Biochemist: The target is ribonuclease H from Trifolium, possibly just one domain of it: MLSQQLVAWSCPPNGYVCLNVDGSLLGSPQSTGFGGLIRNSFGSFLGGFYGVASQASILYGEIMAMLHGLELCWDKGFKHVICLSDSLQTVTLVKNGVSPHHKFANEVISIRQLLDRDWNVVINHTLREGNACADMLAKIWELTLSLPL

The starting design is an 86-residue minibinder: MSRRDRDRERDRERREREERLLERGFEKITIEEFEELLRRREESGSTGPILIIFEFDDDEIVIYRFKNDGDPDAISRAFLRRLARQ

The predicted pose of the binder on its target:
Amino acid sequence: MLSQQLVAWSCPPNGYVCLNVDGSLLGSPQSTGFGGLIRNSFGSFLGGFYGVASQASILYGEIMAMLHGLELCWDKGFKHVICLSDSLQTVTLVKNGVSPHHKFANEVISIRQLLDRDWNVVINHTLREGNACADMLAKIWELTLSLPL
Amino acid sequence: MSRRDRDRERDRERREREERLLERGFEKITIEEFEELLRRREESGSTGPILIIFEFDDDEIVIYRFKNDGDPDAISRAFLRRLARQ
Repeated sequence: MLSQQLVAWSCPPNGYVCLNVDGSLLGSPQSTGFGGLIRNSFGSFLGGFYGVASQASILYGEIMAMLHGLELCWDKGFKHVICLSDSLQTVTLVKNGVSPHHKFANEVISIRQLLDRDWNVVINHTLREGNACADMLAKIWELTLSLPL
Repeated sequence: MSRRDRDRERDRERREREERLLERGFEKITIEEFEELLRRREESGSTGPILIIFEFDDDEIVIYRFKNDGDPDAISRAFLRRLARQ
């Protein structure tokens, strides 16, 4: 288990994009924010998203971030995607599938249907902890306010 | 393939992506409209769902907001409606 070679963060190979996703509580405790960023192998930003979910559940936010992030990657035509989540629970649910009685079964099924399309997607648990997620959320905000053209 | 041909193909792909977003219920907004949306939500304490997509297209940011017809669960219903079309 621990010897299974933890994936260290490195620049993705040429031709791959990296999708980083995150879910966290934002503002009021009644809602969960989620977001993500897409970067190429040179670190240039290609797109992103930001949302607020109606459910106050960090797990739900992480799942919605992955769902929307992968959908964005597909719509932009990326064929090779590395999706990084700091939610081991989300990665596990997506890789293993869930019972139809799981409270987020529909969302997980939607992610798995996306993964079954004609593209290459690697879903990994990121080794960069909460700082990477906080940095990604801050960058989503900064992208809307100060991004050069 | 010429540079002009590549540019025309990129423009068509961009329009097709935008059309798909609009069909899913998104609307294009400006950076100022996005900032105003966030400011109003913070001031009002609103916690209803929102979904914003950012795309970098050539040298500019294009922003899409999922239209919420005043219903805080509109995003969830759009998601469920998409599942029902399988």

Where do they meet?

Structural biologist: The binder's second strand runs along a target strand, with I50, I52, F54 and F56 making backbone hydrogen bonds to target V52, Y50, G48 and L46. Binder helices flank this pairing. The first approaches target D75 and K76, the second T144 and L145, and the third L67, E71 and S110. All structures and outcomes here are computed predictions, with nothing measured.

Biochemist: What does Q86I do, at the binder's tail?

Structural biologist: The predicted effect is negative. Q86 only grazes target Q113, and with isoleucine the binder cannot be placed reliably. So faint a contact doesn't explain the loss. The starting design remains the running best.

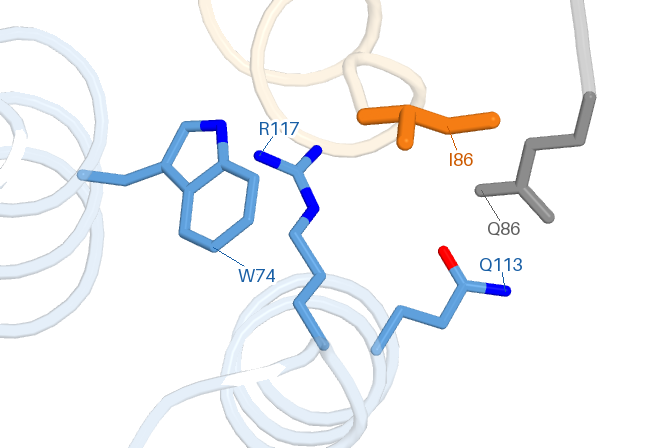
Q86I near target W74, Q113 and R117, with the variant laid onto the earlier pose, the old side chain gray, the new one orange and target residues blue. Throughout, dashed lines are the polar contacts of just the one model drawn; the text follows the consensus of the predictions, so the two can differ.

Biochemist: And R24L/F79L, in the first and third helices?

Structural biologist: This has a strongly negative predicted effect. R24 forms a salt bridge with target D75, and F79 rests against target L67. The variant has no dependable pose. Leucine cannot pair with a carboxylate, which may matter, but either edit could be responsible.

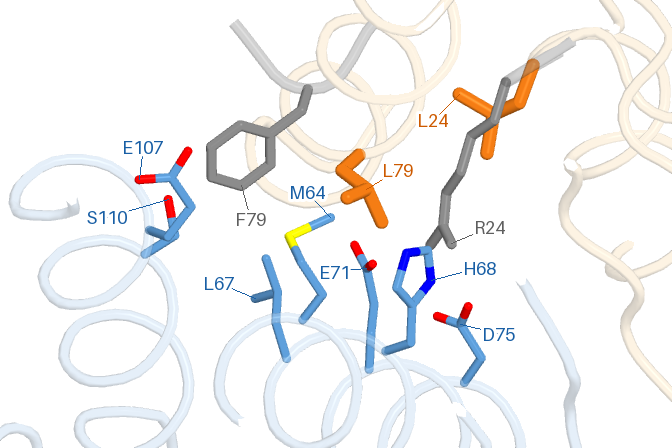
R24L/F79L among target residues including L67, E71 and D75.

Biochemist: What about R20K, in the first helix?

Structural biologist: The predicted effect is strongly negative. R20 donates a hydrogen bond to the backbone of target D75, and with lysine the placement becomes uncertain. Since the charge is unchanged, arginine's reach and hydrogen-bonding geometry seem to be what count.

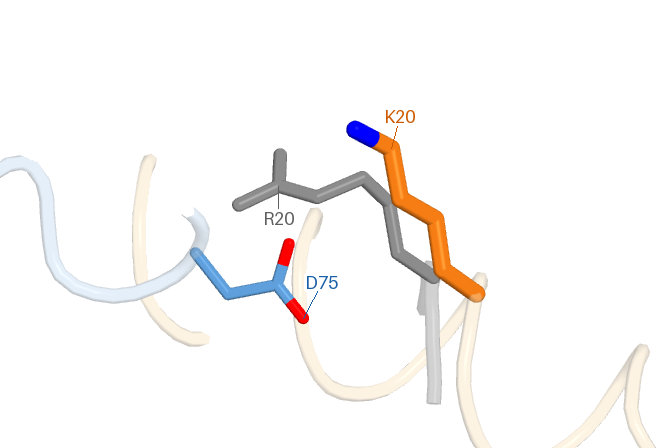
R20K beside target D75.

Biochemist: How does F34A/I75M fare, in the second and third helices?

Structural biologist: Here the predicted effect is positive, and this becomes the running best. Neither position touches the target consistently, before or after. Elsewhere, binder L51 gains target F49 and binder F54 gains target L37 and G47, while I52 stops leaning on target Y50. Repacking within the binder may reseat its strand, though the edits' shares cannot be separated.

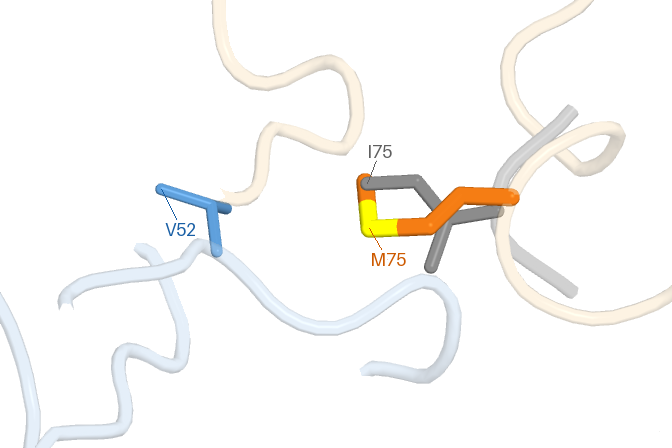
I75M with target V52.

Biochemist: Next is I50F/L83S, in the pairing strand and third helix.

Structural biologist: Its predicted effect is strongly negative. The pose shifts: position 50 now bonds to target S54 instead of V52, and binder I52 takes over V52, so the strand has slipped out of register. S83 gives up leucine's contact with target S110 and just brushes Q113. Binder R20 and R24 both lose target D75. Either edit might start the slide, and neither is kept.

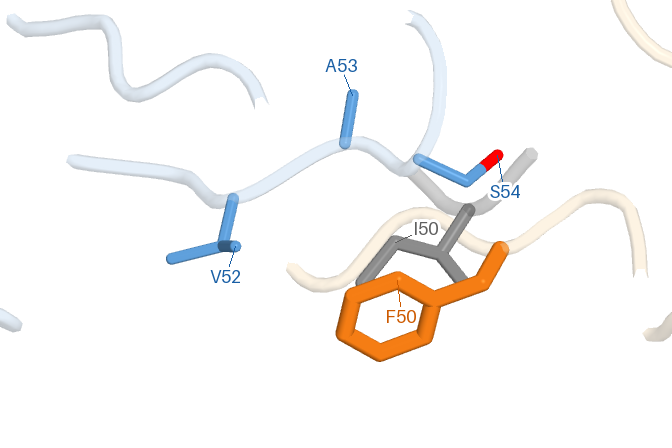
I50F near target V52, A53 and S54, with the old binder laid onto the new pose.

Biochemist: And I52V, further along that strand?

Structural biologist: The predicted effect is negative. Valine keeps the backbone bond to target Y50 and adds a side-chain contact with it, but the pose moves. The shorter side chain may seat the strand differently, although the contacts give no clear cause. I52 stays.

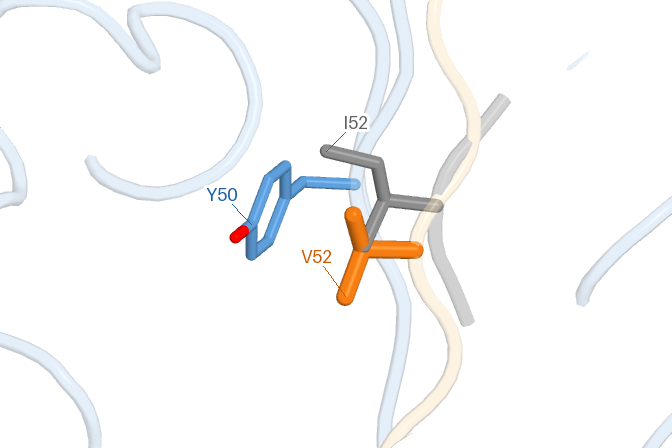
I52V beside target Y50.

Biochemist: What happens with R17L/L83D, in the first and third helices?

Structural biologist: The predicted effect is strongly negative. R17 lies against target D75 and K76, despite sharing the lysine's charge, and L83 against target S110. No reliable pose remains. Aspartate could be unwelcome near target E71, but the pair doesn't isolate that.

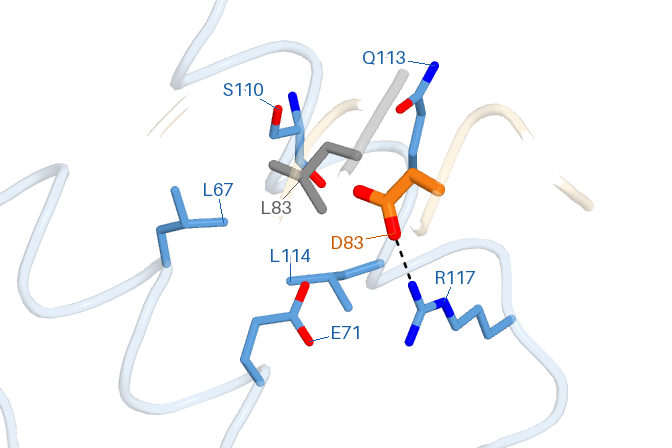
L83D among target residues including E71, S110 and Q113.

Biochemist: And E35D/P49R, in the second helix and the loop before the pairing strand?

Structural biologist: That pair has a large negative predicted effect. E35 skims target W141 and L145, while P49 sits against target S54. The variant cannot be docked with confidence. Proline may hold the loop in shape for strand pairing, though the shortened acid could also contribute.

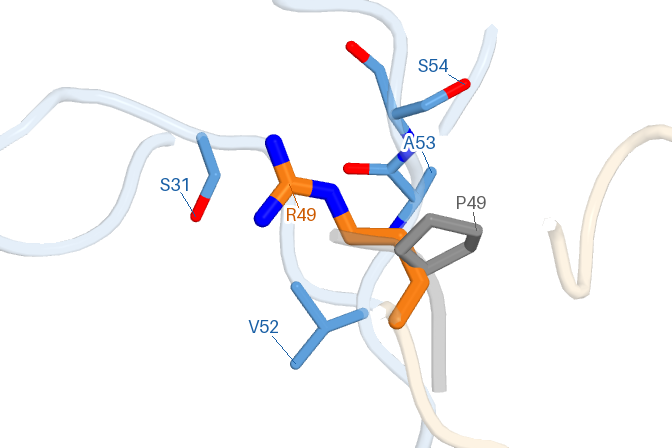
P49R near target S31, V52, A53 and S54.

Biochemist: What of F54M/F79H, in the pairing strand and third helix?

Structural biologist: The predicted effect is sharply negative. F54 covers target L37, G47, G48, F49 and I140, whereas F79 now only grazes target L67 and E71. The variant's pose is unresolved. Glycines leave a flat surface that suits an aromatic ring, so I suspect the methionine, without being able to clear the histidine.

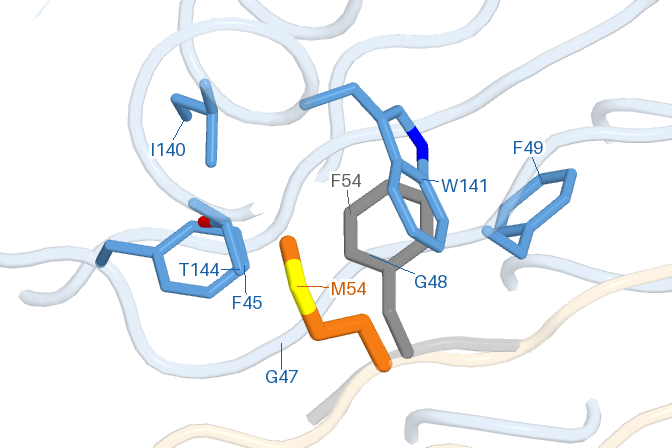
F54M among target residues including G47, G48, F49 and I140.

Biochemist: What does L83E do by itself?

Structural biologist: It has a strongly negative predicted effect. Leucine's contact with target S110 gives way to a carboxylate close to target E71, and repulsion is a plausible cause. Further off, binder F54 loses target L37 and G47, and binder E55 loses a salt bridge with target K76. Every replacement of L83 so far is polar and occurs in a poor variant, so lost hydrophobic contact may matter too.

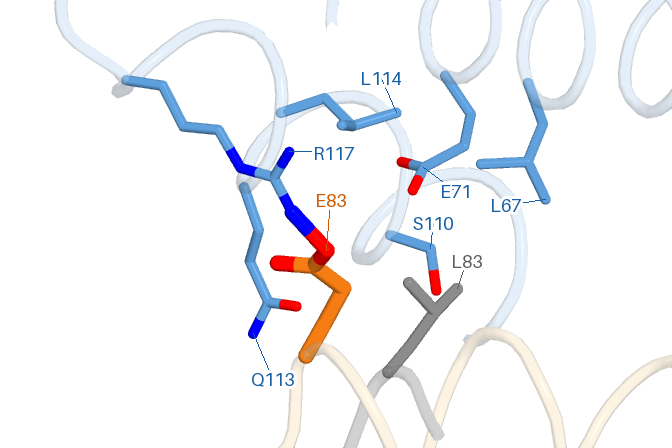
L83E near target residues including E71, S110 and Q113.

Biochemist: How about I50F/Q86R?

Structural biologist: The predicted effect is negative. F50 keeps isoleucine's contacts with target Y50, G51 and V52, including the backbone bond, and position 86 has no lasting contact either way. The contacts don't account for the decline. They do show that phenylalanine at 50 need not push the strand out of register.

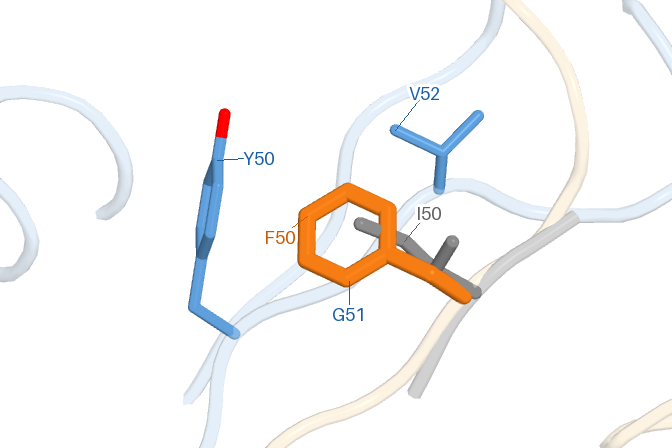
I50F against target Y50, G51 and V52.

Biochemist: And I61G, in the binder's third strand?

Structural biologist: Its predicted effect is negative. I61 rests on target T144, and glycine has no side chain to do so. Binder L38 picks up target Y50, but binder F54 loses target L37. Glycine probably leaves a gap and loosens the binder's sheet. The running best is still F34A/I75M.

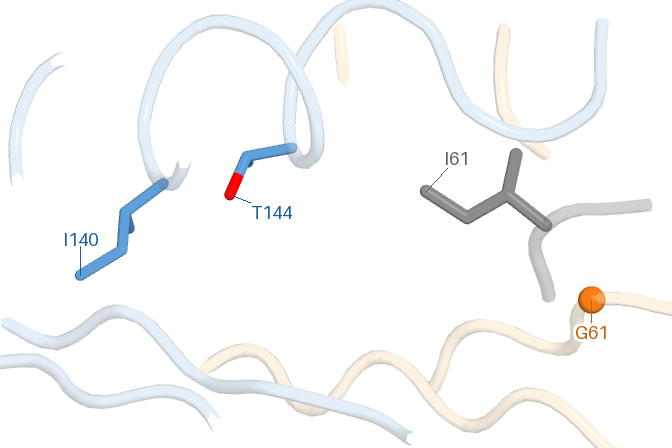
I61G near target I140 and T144.

Biochemist: What does F79R do, in the third helix?

Structural biologist: The predicted effect is positive, making this the running best. Phenylalanine has only glancing contact with target L67 and E71, whereas arginine forms a salt bridge with E71 and lies against L114. That pairing apparently outweighs the like charge of nearby target R117. Binder A34 and L38 also gain target W141 and Y50, respectively, while F54 loses target L37, G47 and F49. The leucine and histidine tried here earlier offer no dependable positive charge, though both came with other edits.

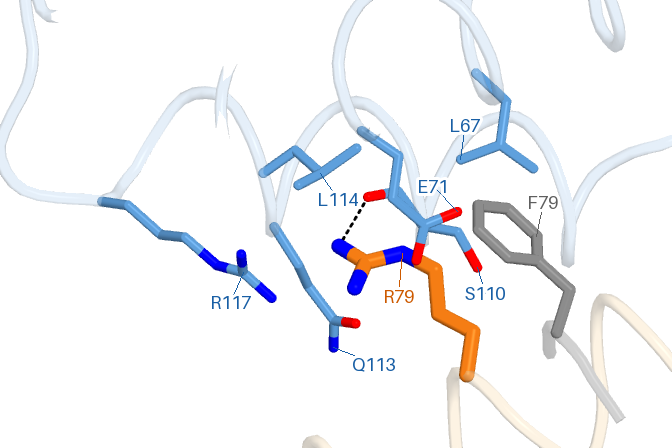
F79R near target E71, L114 and R117, with the old binder laid onto the new pose.

Biochemist: And I31D, in the second helix?

Structural biologist: For that, the predicted effect is strongly negative. I31 nestles against target W141 and T144, and aspartate holds neither. Binder E35 also loses target W141, T47 loses target P29, and I50 loses target Y50, despite small gains at binder F54 and R79. A carboxylate is costly to strip of water, which likely makes it a poor fit for this largely nonpolar patch.

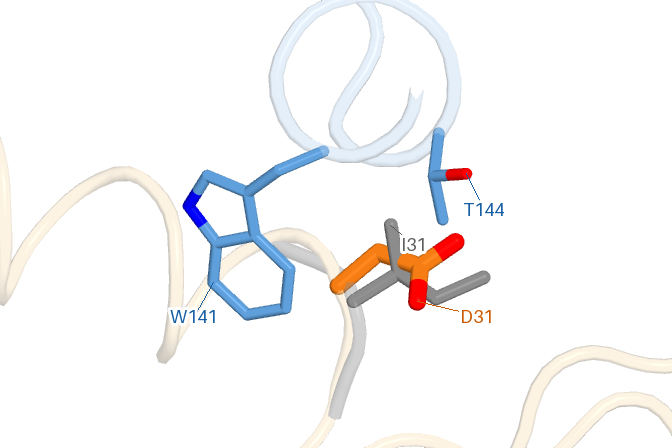
I31D beside target W141 and T144.

Biochemist: How does P49K/I50N turn out?

Structural biologist: The predicted effect is heavily negative. K49 lacks proline's contact with target S54 and only brushes V52. N50 retains the backbone bond to V52 but loses the side-chain contacts with target Y50, G51 and V52. Binder T47 also leaves target P29 and S31, though R41 reaches V52. Backbone pairing seems insufficient here, but I can't divide the blame between the edits.

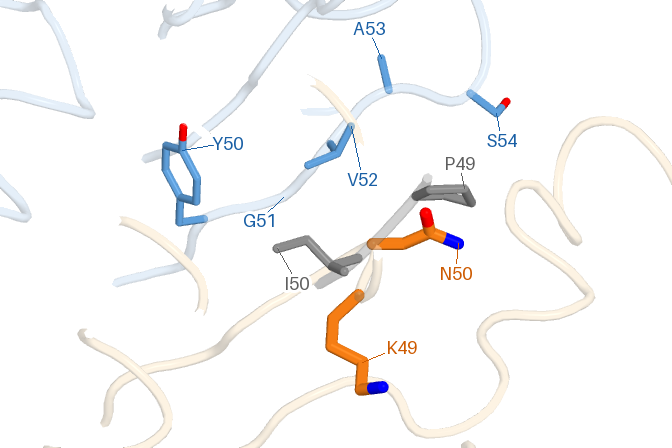
P49K/I50N along target Y50 through S54.

Biochemist: And I50L/E55D, both in the pairing strand?

Structural biologist: This gives a positive predicted effect and becomes the running best. L50 no longer touches target G51, but keeps Y50, V52 and the backbone bond. E55 is by now only loosely in touch with target K76 and its neighbors, while D55 forms a salt bridge with K76. Binder F56 adds a backbone hydrogen bond to that lysine and loses target L143. The shorter acid may position K76 better, though neither edit is tested alone.

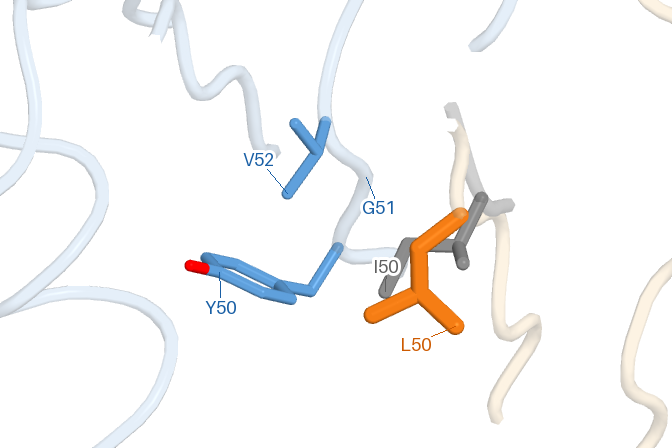
I50L against target Y50, G51 and V52.

Biochemist: What about I31P?

Structural biologist: The predicted effect is neutral, and the running best stands. Proline keeps target T144 but gives up W141. Set beside the aspartate result, this suggests that position 31 needs nonpolar contact more than it needs isoleucine in particular.

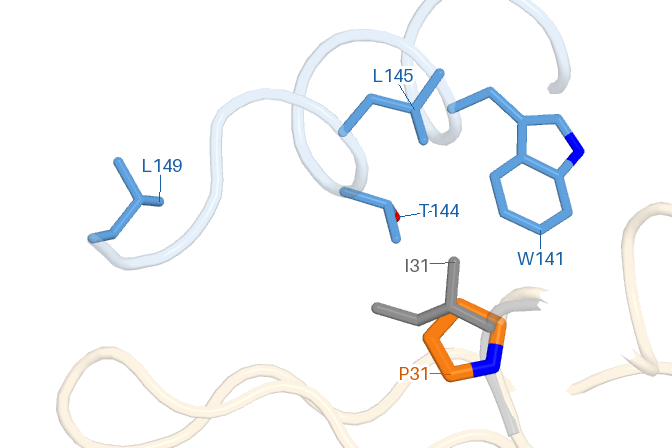
I31P near target W141, T144, L145 and L149.

Biochemist: Which design is best overall?

Structural biologist: The one carrying F34A/I50L/E55D/I75M/F79R. The predicted effect relative to the start is strongly positive, and the interface is modelled with confidence. Its sequence is: MSRRDRDRERDRERREREERLLERGFEKITIEEAEELLRRREESGSTGPLLIIFDFDDDEIVIYRFKNDGDPDAMSRARLRRLARQ

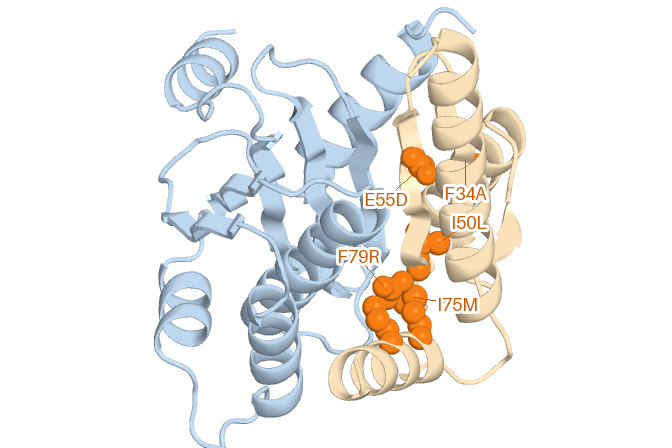
The final complex, with the target pale blue, the binder pale orange and side chains that differ from the start as orange spheres.

Biochemist: So what does this target want from a binder?

Structural biologist: The predictions favor a strand paired in register, with binder positions 50, 52, 54 and 56 bonded to target V52, Y50, G48 and L46. Its side chains are hydrophobic: leucine or isoleucine at 50, isoleucine at 52, and phenylalanine at 54 and 56, although 56 is never varied. L51 covers target F34 and H68. Beside the strand, they favor nonpolar residues at binder 31 and 61 against target T144, with A34 by target W141 and M75 away from the interface.

On the charged flank, they favor arginine at 20 for the backbone of target D75, at 24 for E71 and D75, and at 79 for E71, along with aspartate at 55 for K76. Leucine at 83 and proline at 49 look worth keeping, though the proline is only changed alongside other edits.

They disfavor acids at 31 and 83, lysine at 20, valine at 52, glycine at 61 and isoleucine at 86. Phenylalanine or asparagine at 50 and methionine at 54 also look risky, on the weaker evidence of paired edits.